Recognition of a death-on-curing family toxin by a helical minibinder

The surface that this binder covers is mostly helical, with nonpolar side chains lying among lysine, arginine and a few neutral polar groups, and a loop that adds a histidine and a phenylalanine. It belongs to a death-on-curing family toxin of a type II toxin-antitoxin system from Alphaproteobacteria.

The target sequence, which may be one domain of the protein, is: MSALARPYSGYHRPIARKCAALLHAMVKNHPFVDANKRTAWLVTMLLIRRSRYDITLASNDRIDDLVVSVAEDEVVFDEIVEWFRVRLKNA

The starting binder has 92 residues: SREKVIKKNEKDIKKAEKKAKKKKDKEMLKLIKKMKKALKAMKNPDIKSEAFETLGYVIIAASAMYREGPAMDEDMIEFTIDLISEIMDLYL

The binder meets the target mainly through its third and fourth helices and the loop between them. All structures and effects described here come from computation rather than experiment. Each design adds mutations to the current lead, the best binder up to that point, and is compared with it.

Carrying V58L and T80F, the binder is greatly improved in predicted binding over the starting sequence. Neither V58 in its third helix nor T80 in its fourth keeps a steady hold on the target, whereas L58 reaches target V43 and F80 rests against target L22. Binder L83 also gains target L46, while binder A61 loses target A25. The larger nonpolar side chains probably fill space left empty, though their shares cannot be separated. This design becomes the current lead.

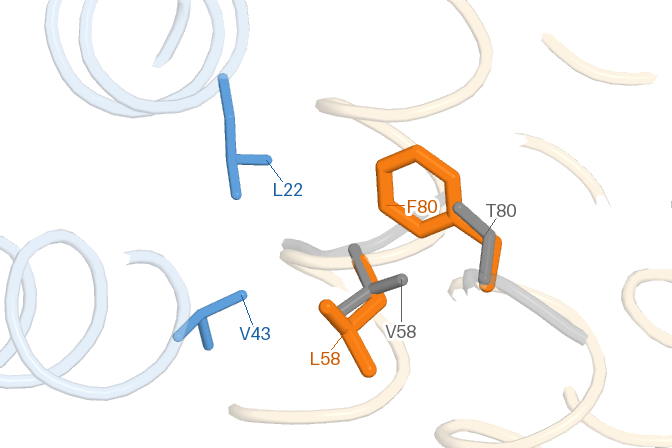
V58L and T80F beside target L22 and V43, with old side chains in gray, new ones in orange and target residues in blue. Only one of the repeated predictions is pictured each time, with dashes for its possible hydrogen bonds; only those that persist from model to model count as bonds in the text.

Modelling of E53N and P70L against the target places the design above the current lead. In the binder's loop, P70 has no lasting contact, but L70 lies against target A21 and F77. N53, in the third helix, only grazes target N36, where the glutamate had no steady partner. Binder I60 adds target H30 and binder A71 adds target K18, while binder Y57 loses a hydrogen bond to the backbone of target M26. The leucine's new nonpolar contact is the likelier source of the gain, and both mutations are carried forward.

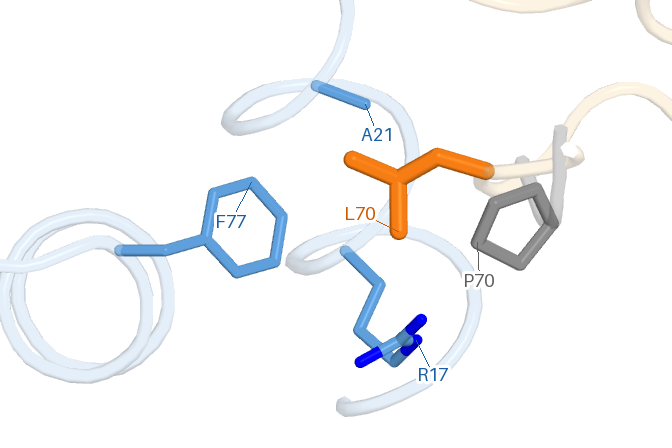
P70L with target R17, A21 and F77.

F79R with L83F is predicted to produce far looser binding than the current lead. F79, in the binder's fourth helix, spreads across target V43, L46, L47 and R50. Arginine gives up that patch for a hydrogen bond to target S51 and brings its positive charge close to target K18. F83 extends beyond target L46 to L47 and R50, but apparently cannot make up for the lost packing and the repulsion. Neither mutation is kept.

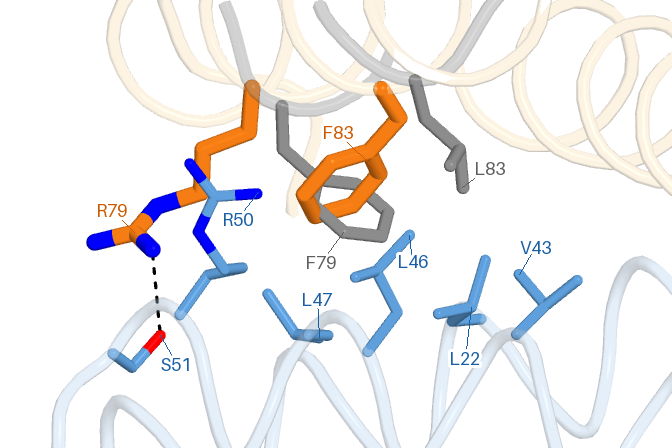
F79R and L83F with target V43, L46, L47, R50 and S51.

If L70V and F79V are applied, binding is expected to go down sharply. Binder V70 only skims target R17, A21 and F77, and V79 retains just target L47 from the phenylalanine's patch. Both positions remain hydrophobic, which suggests that nonpolar character is of little use without enough reach. The current lead stands.

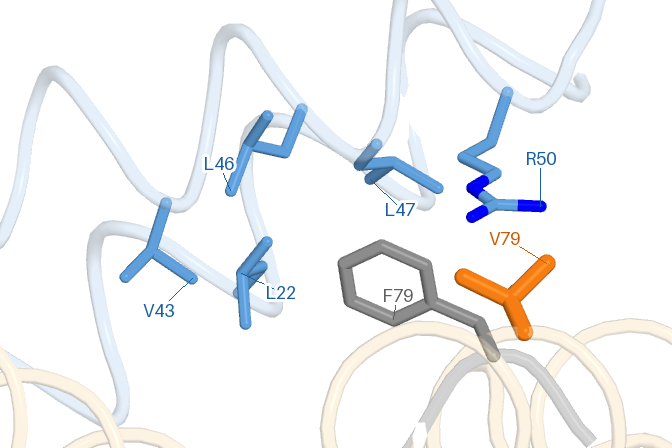
F79V with target V43, L46, L47 and R50.

With Y57I, the binder is improved in predicted binding. The tyrosine, in the third helix, touches target M26, H30, N36 and T39 and forms hydrogen bonds with N36. Isoleucine keeps only target M26 and H30, so the contacts alone do not explain the gain. A compact side chain may fit more easily, or the hydrogen bonds may fail to repay the cost of stripping water from the hydroxyl. Y57I joins the current lead.

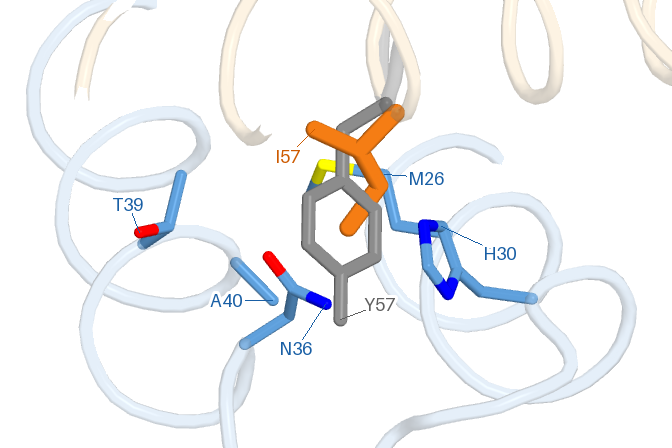
Y57I with target M26, H30, N36 and T39.

Computation places A61I with R67K far below the current lead. Both lie in the binder's third helix. A61 sits against target A25 and M26, whereas I61 meets target L22 and M26. R67 has only a faint contact with target N29, and lysine has no steady one. A branched side chain crowding a close approach between helices is the more plausible cause, and the pair is dropped.

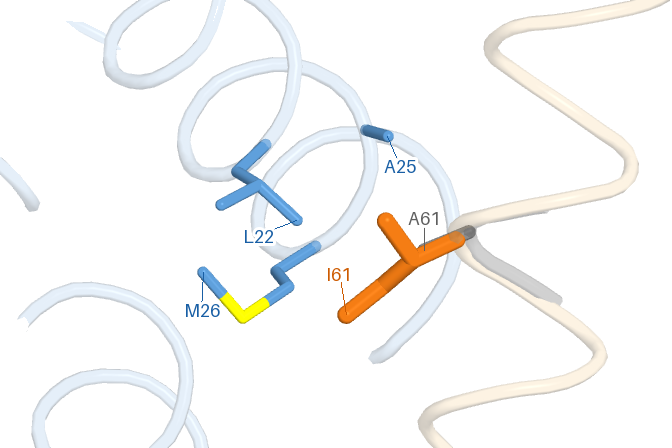
A61I with target L22, A25 and M26.

R67L alone produces roughly equivalent binding in the model. The binder loses its glancing contact with target N29, and leucine finds no replacement. Arginine thus seems dispensable here, which strengthens the case against A61I in the preceding design. The current lead keeps R67.

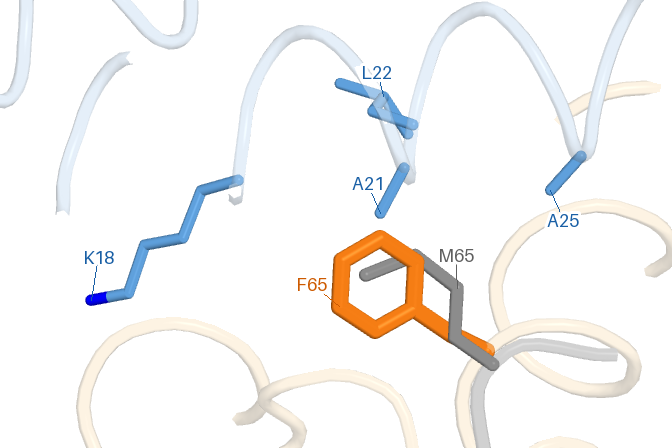
R67L with target N29.

If M65F and E78K are introduced, predicted binding goes down. F65, in the binder's third helix, touches target A21 and L22 just as methionine does, and position 78 in the fourth helix has no steady partner with either charge. Elsewhere, binder T54, L70 and A71 lose target T39, F77 and K18, respectively. The rigid ring may disturb the surrounding fit, although a longer-range effect of the charge reversal is possible. Neither mutation is retained.

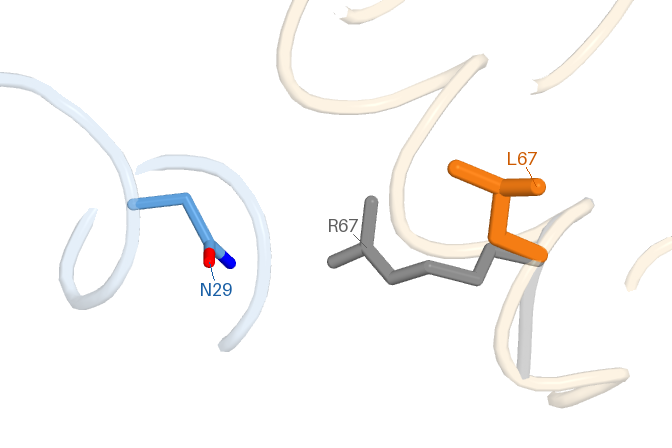
M65F with target K18, A21, L22 and A25.

Bearing L70Y and F79S, the binder is severely impaired in modelled binding. Y70 holds target F77 but not A21, and S79 exchanges the phenylalanine's whole patch for a hydrogen bond to target K18. Other polar links appear, including a salt bridge from binder D75 to target K18, while binder M65 loses target L22. Polar contacts, which compete with water, seem a poor substitute for the aromatic packing. The current lead is unchanged.

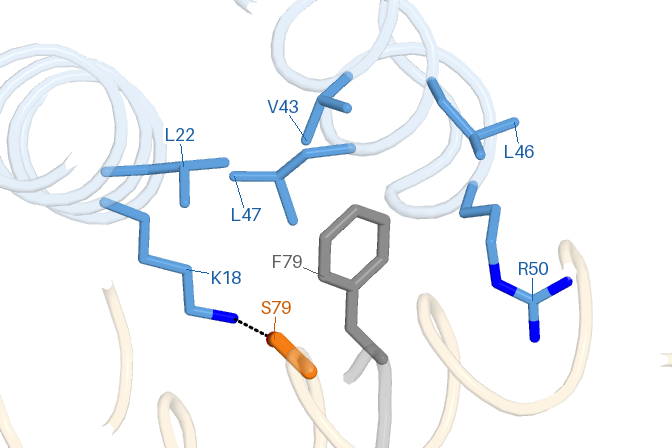
F79S with target K18, V43, L46, L47 and R50.

Modelling puts A64V with A71M about level with the current lead. Binder position 64, in the third helix, only brushes target A25 and N29 with either residue. In the loop, M71 adds target R17 and A21 to the alanine's contact with K18. The extra contact brings no evident benefit, perhaps because ordering a flexible side chain has its own cost, and the design is set aside.

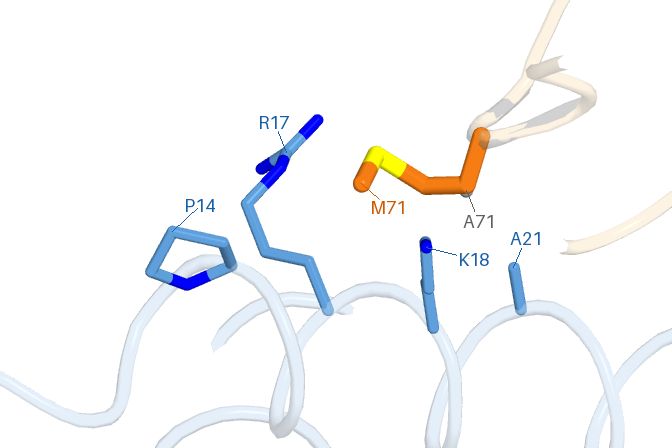
A71M with target P14, R17, K18 and A21.

I57V together with A71I produces looser predicted binding. V57 still meets target M26 and H30, and I71 touches target R17 as well as K18. The losses lie elsewhere, as binder L70 parts from target F77 and binder M76 from target L22. A residue that branches near the backbone may shift the loop, though the valine could also contribute. Both mutations are discarded.

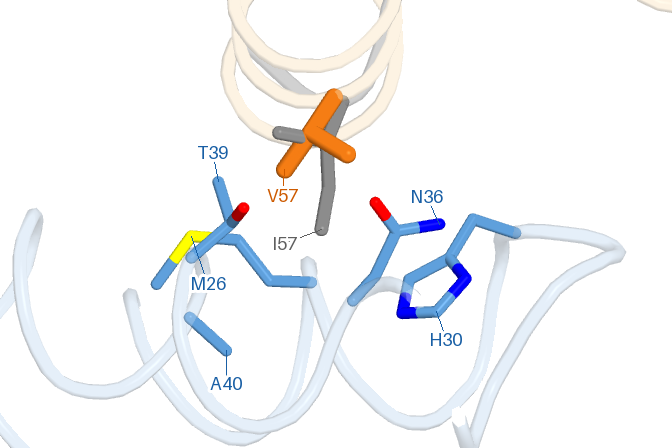
I57V with target M26, H30, N36 and T39.

When M76A and F80M are applied, computed binding falls steeply. In the binder's fourth helix, M76 spans target K18, L22 and L47, none of which alanine holds. M80 makes only marginal contact with target L22, on which the phenylalanine rests. Both mutations withdraw packing from the same leucine, a likely reason for the size of the loss. The current lead keeps M76 and F80.

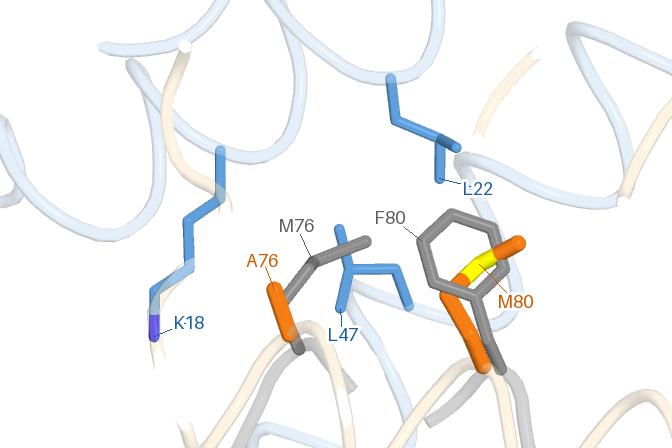
M76A and F80M with target K18, L22 and L47.

Carrying M65W, the binder is strongly impaired in predicted binding. Tryptophan retains target A21 and L22 and adds K18, but binder L70 loses target A21 and F77, and binder A71 loses target K18. Here the effect belongs to a single mutation. The bulky indole appears to displace the binder's own loop from a surface that methionine shares with it, and M65 stays.

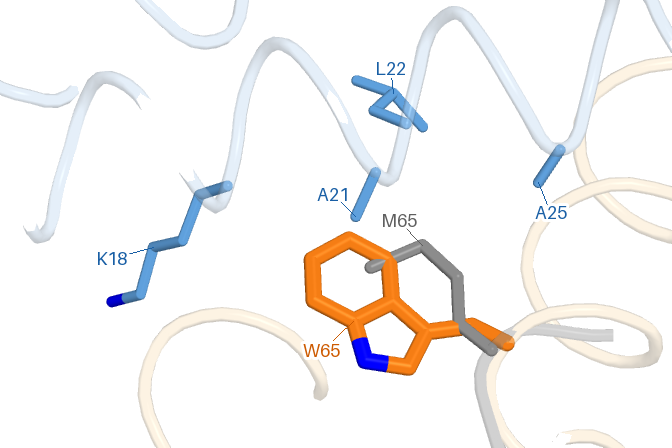
M65W with target K18, A21, L22 and A25.

The calculation ranks S1Y with M76E far below the current lead. At the binder's amino terminus, Y1 turns a faint contact with target F32 into a firm one and forms a hydrogen bond to target N36. E76 makes a salt bridge with target K18 but abandons target L22 and L47, and the bridge from binder E86 to target R50 also goes. Charge pairing at position 76 probably cannot replace the methionine's nonpolar contacts. The design is not carried forward.

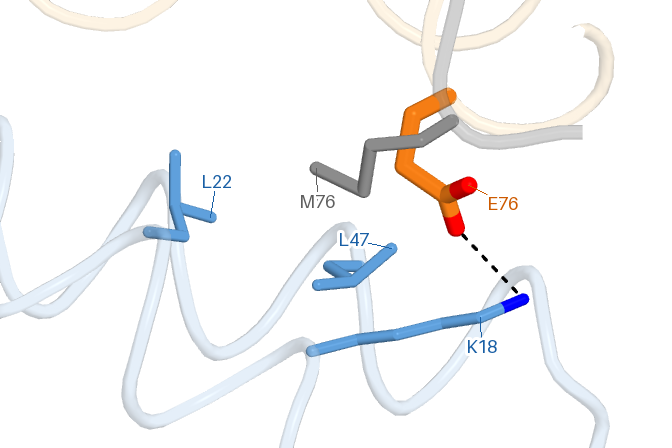
M76E with target K18, L22 and L47.

M65Y and A71D are expected to produce much looser binding. Y65 keeps target A21 and L22, while D71 hardly reaches target R17 and K18 despite its complementary charge. Some contacts form along the binder's third helix, but its L70 loses target F77 and its M76 loses target L22. An aromatic residue at position 65 again accompanies a loosened loop, although the aspartate may share the blame. The current lead remains.

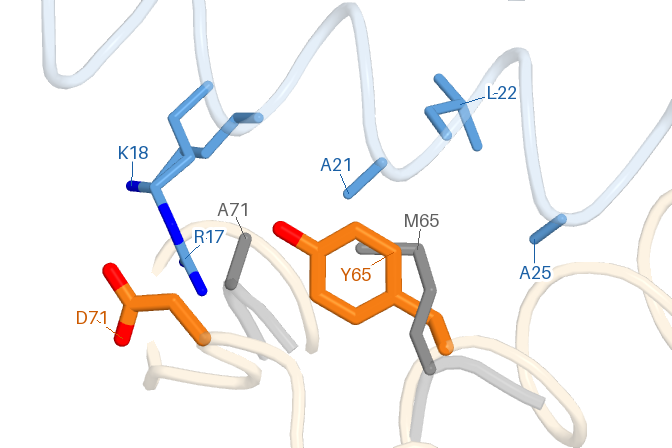
M65Y and A71D with target R17, K18, A21 and L22.

If L58R and M65F are made, binding is predicted to decline. R58 gives up the leucine's contact with target V43 and only grazes target L46, while F65 keeps target A21 and L22. Binder I57 moves from target M26 and H30 to T39. A charged group seems ill suited to a site facing valine, but M65F also appears in an earlier design with a comparable loss, so the arginine's part is uncertain. Neither is adopted.

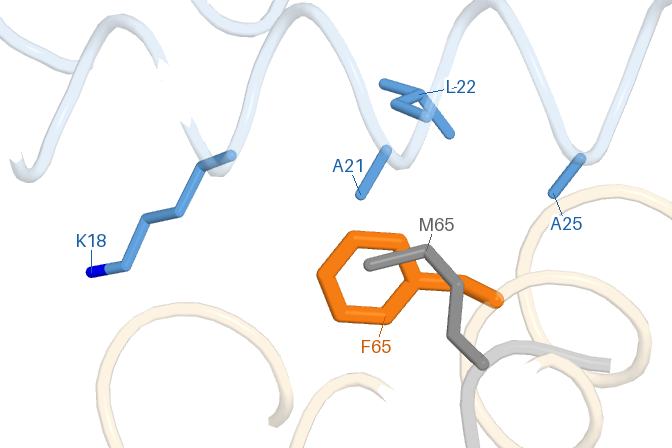
M65F with target K18, A21, L22 and A25.

With I57V and I60G, the binder is essentially unchanged in predicted binding. V57 preserves the contacts with target M26 and H30. I60, also in the third helix, lies against target N29 and H30, whereas glycine scarcely meets N29. Binder V5 picks up target H30 and may compensate. This region appears tolerant, which points to A71I as the more likely liability in the earlier pairing with I57V. The current lead is retained.

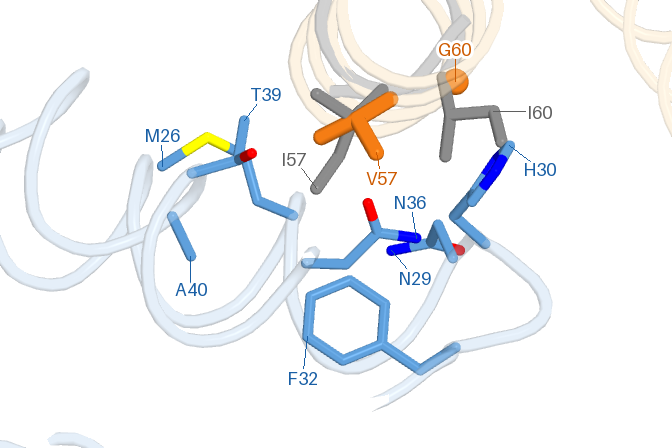
I57V and I60G with target M26, N29, H30 and F32.

The best design of the series combines E53N, Y57I, V58L, P70L and T80F. It ranks far above the starting binder in predicted binding, and its interface is modelled with confidence.

Its sequence is: SREKVIKKNEKDIKKAEKKAKKKKDKEMLKLIKKMKKALKAMKNPDIKSEAFNTLGILIIAASAMYREGLAMDEDMIEFFIDLISEIMDLYL

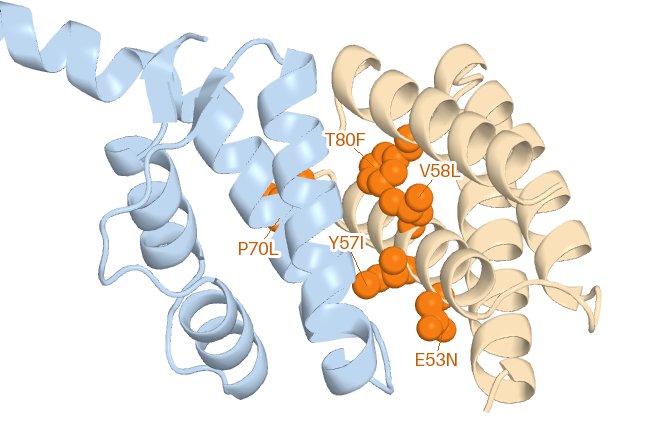
The whole final complex, with the target in pale blue, the binder in pale orange and side chains that differ from the start as orange spheres.

The predictions favor a binder that covers this target's nonpolar surface with side chains of matching size. The binder's fourth helix needs large hydrophobic residues: F79 across target V43, L46, L47 and R50, with M76 and F80 converging on target L22. Its third helix does best with I57 against target M26 and H30, L58 against target V43, a small A61, and a flexible M65 over target A21 and L22. In its loop, L70 reaches target A21 and F77, while binder D73 and E86 pair with target K18 and R50. Binder positions 60, 64 and 67 appear more forgiving.

The same predictions argue against short or polar residues at binder positions 76 and 79, added bulk at 61 and aromatic rings at 65, although most of these preferences are inferred from paired mutations. In these designs, a new hydrogen bond or salt bridge does not make up for lost packing on target L22, V43, L46 and L47.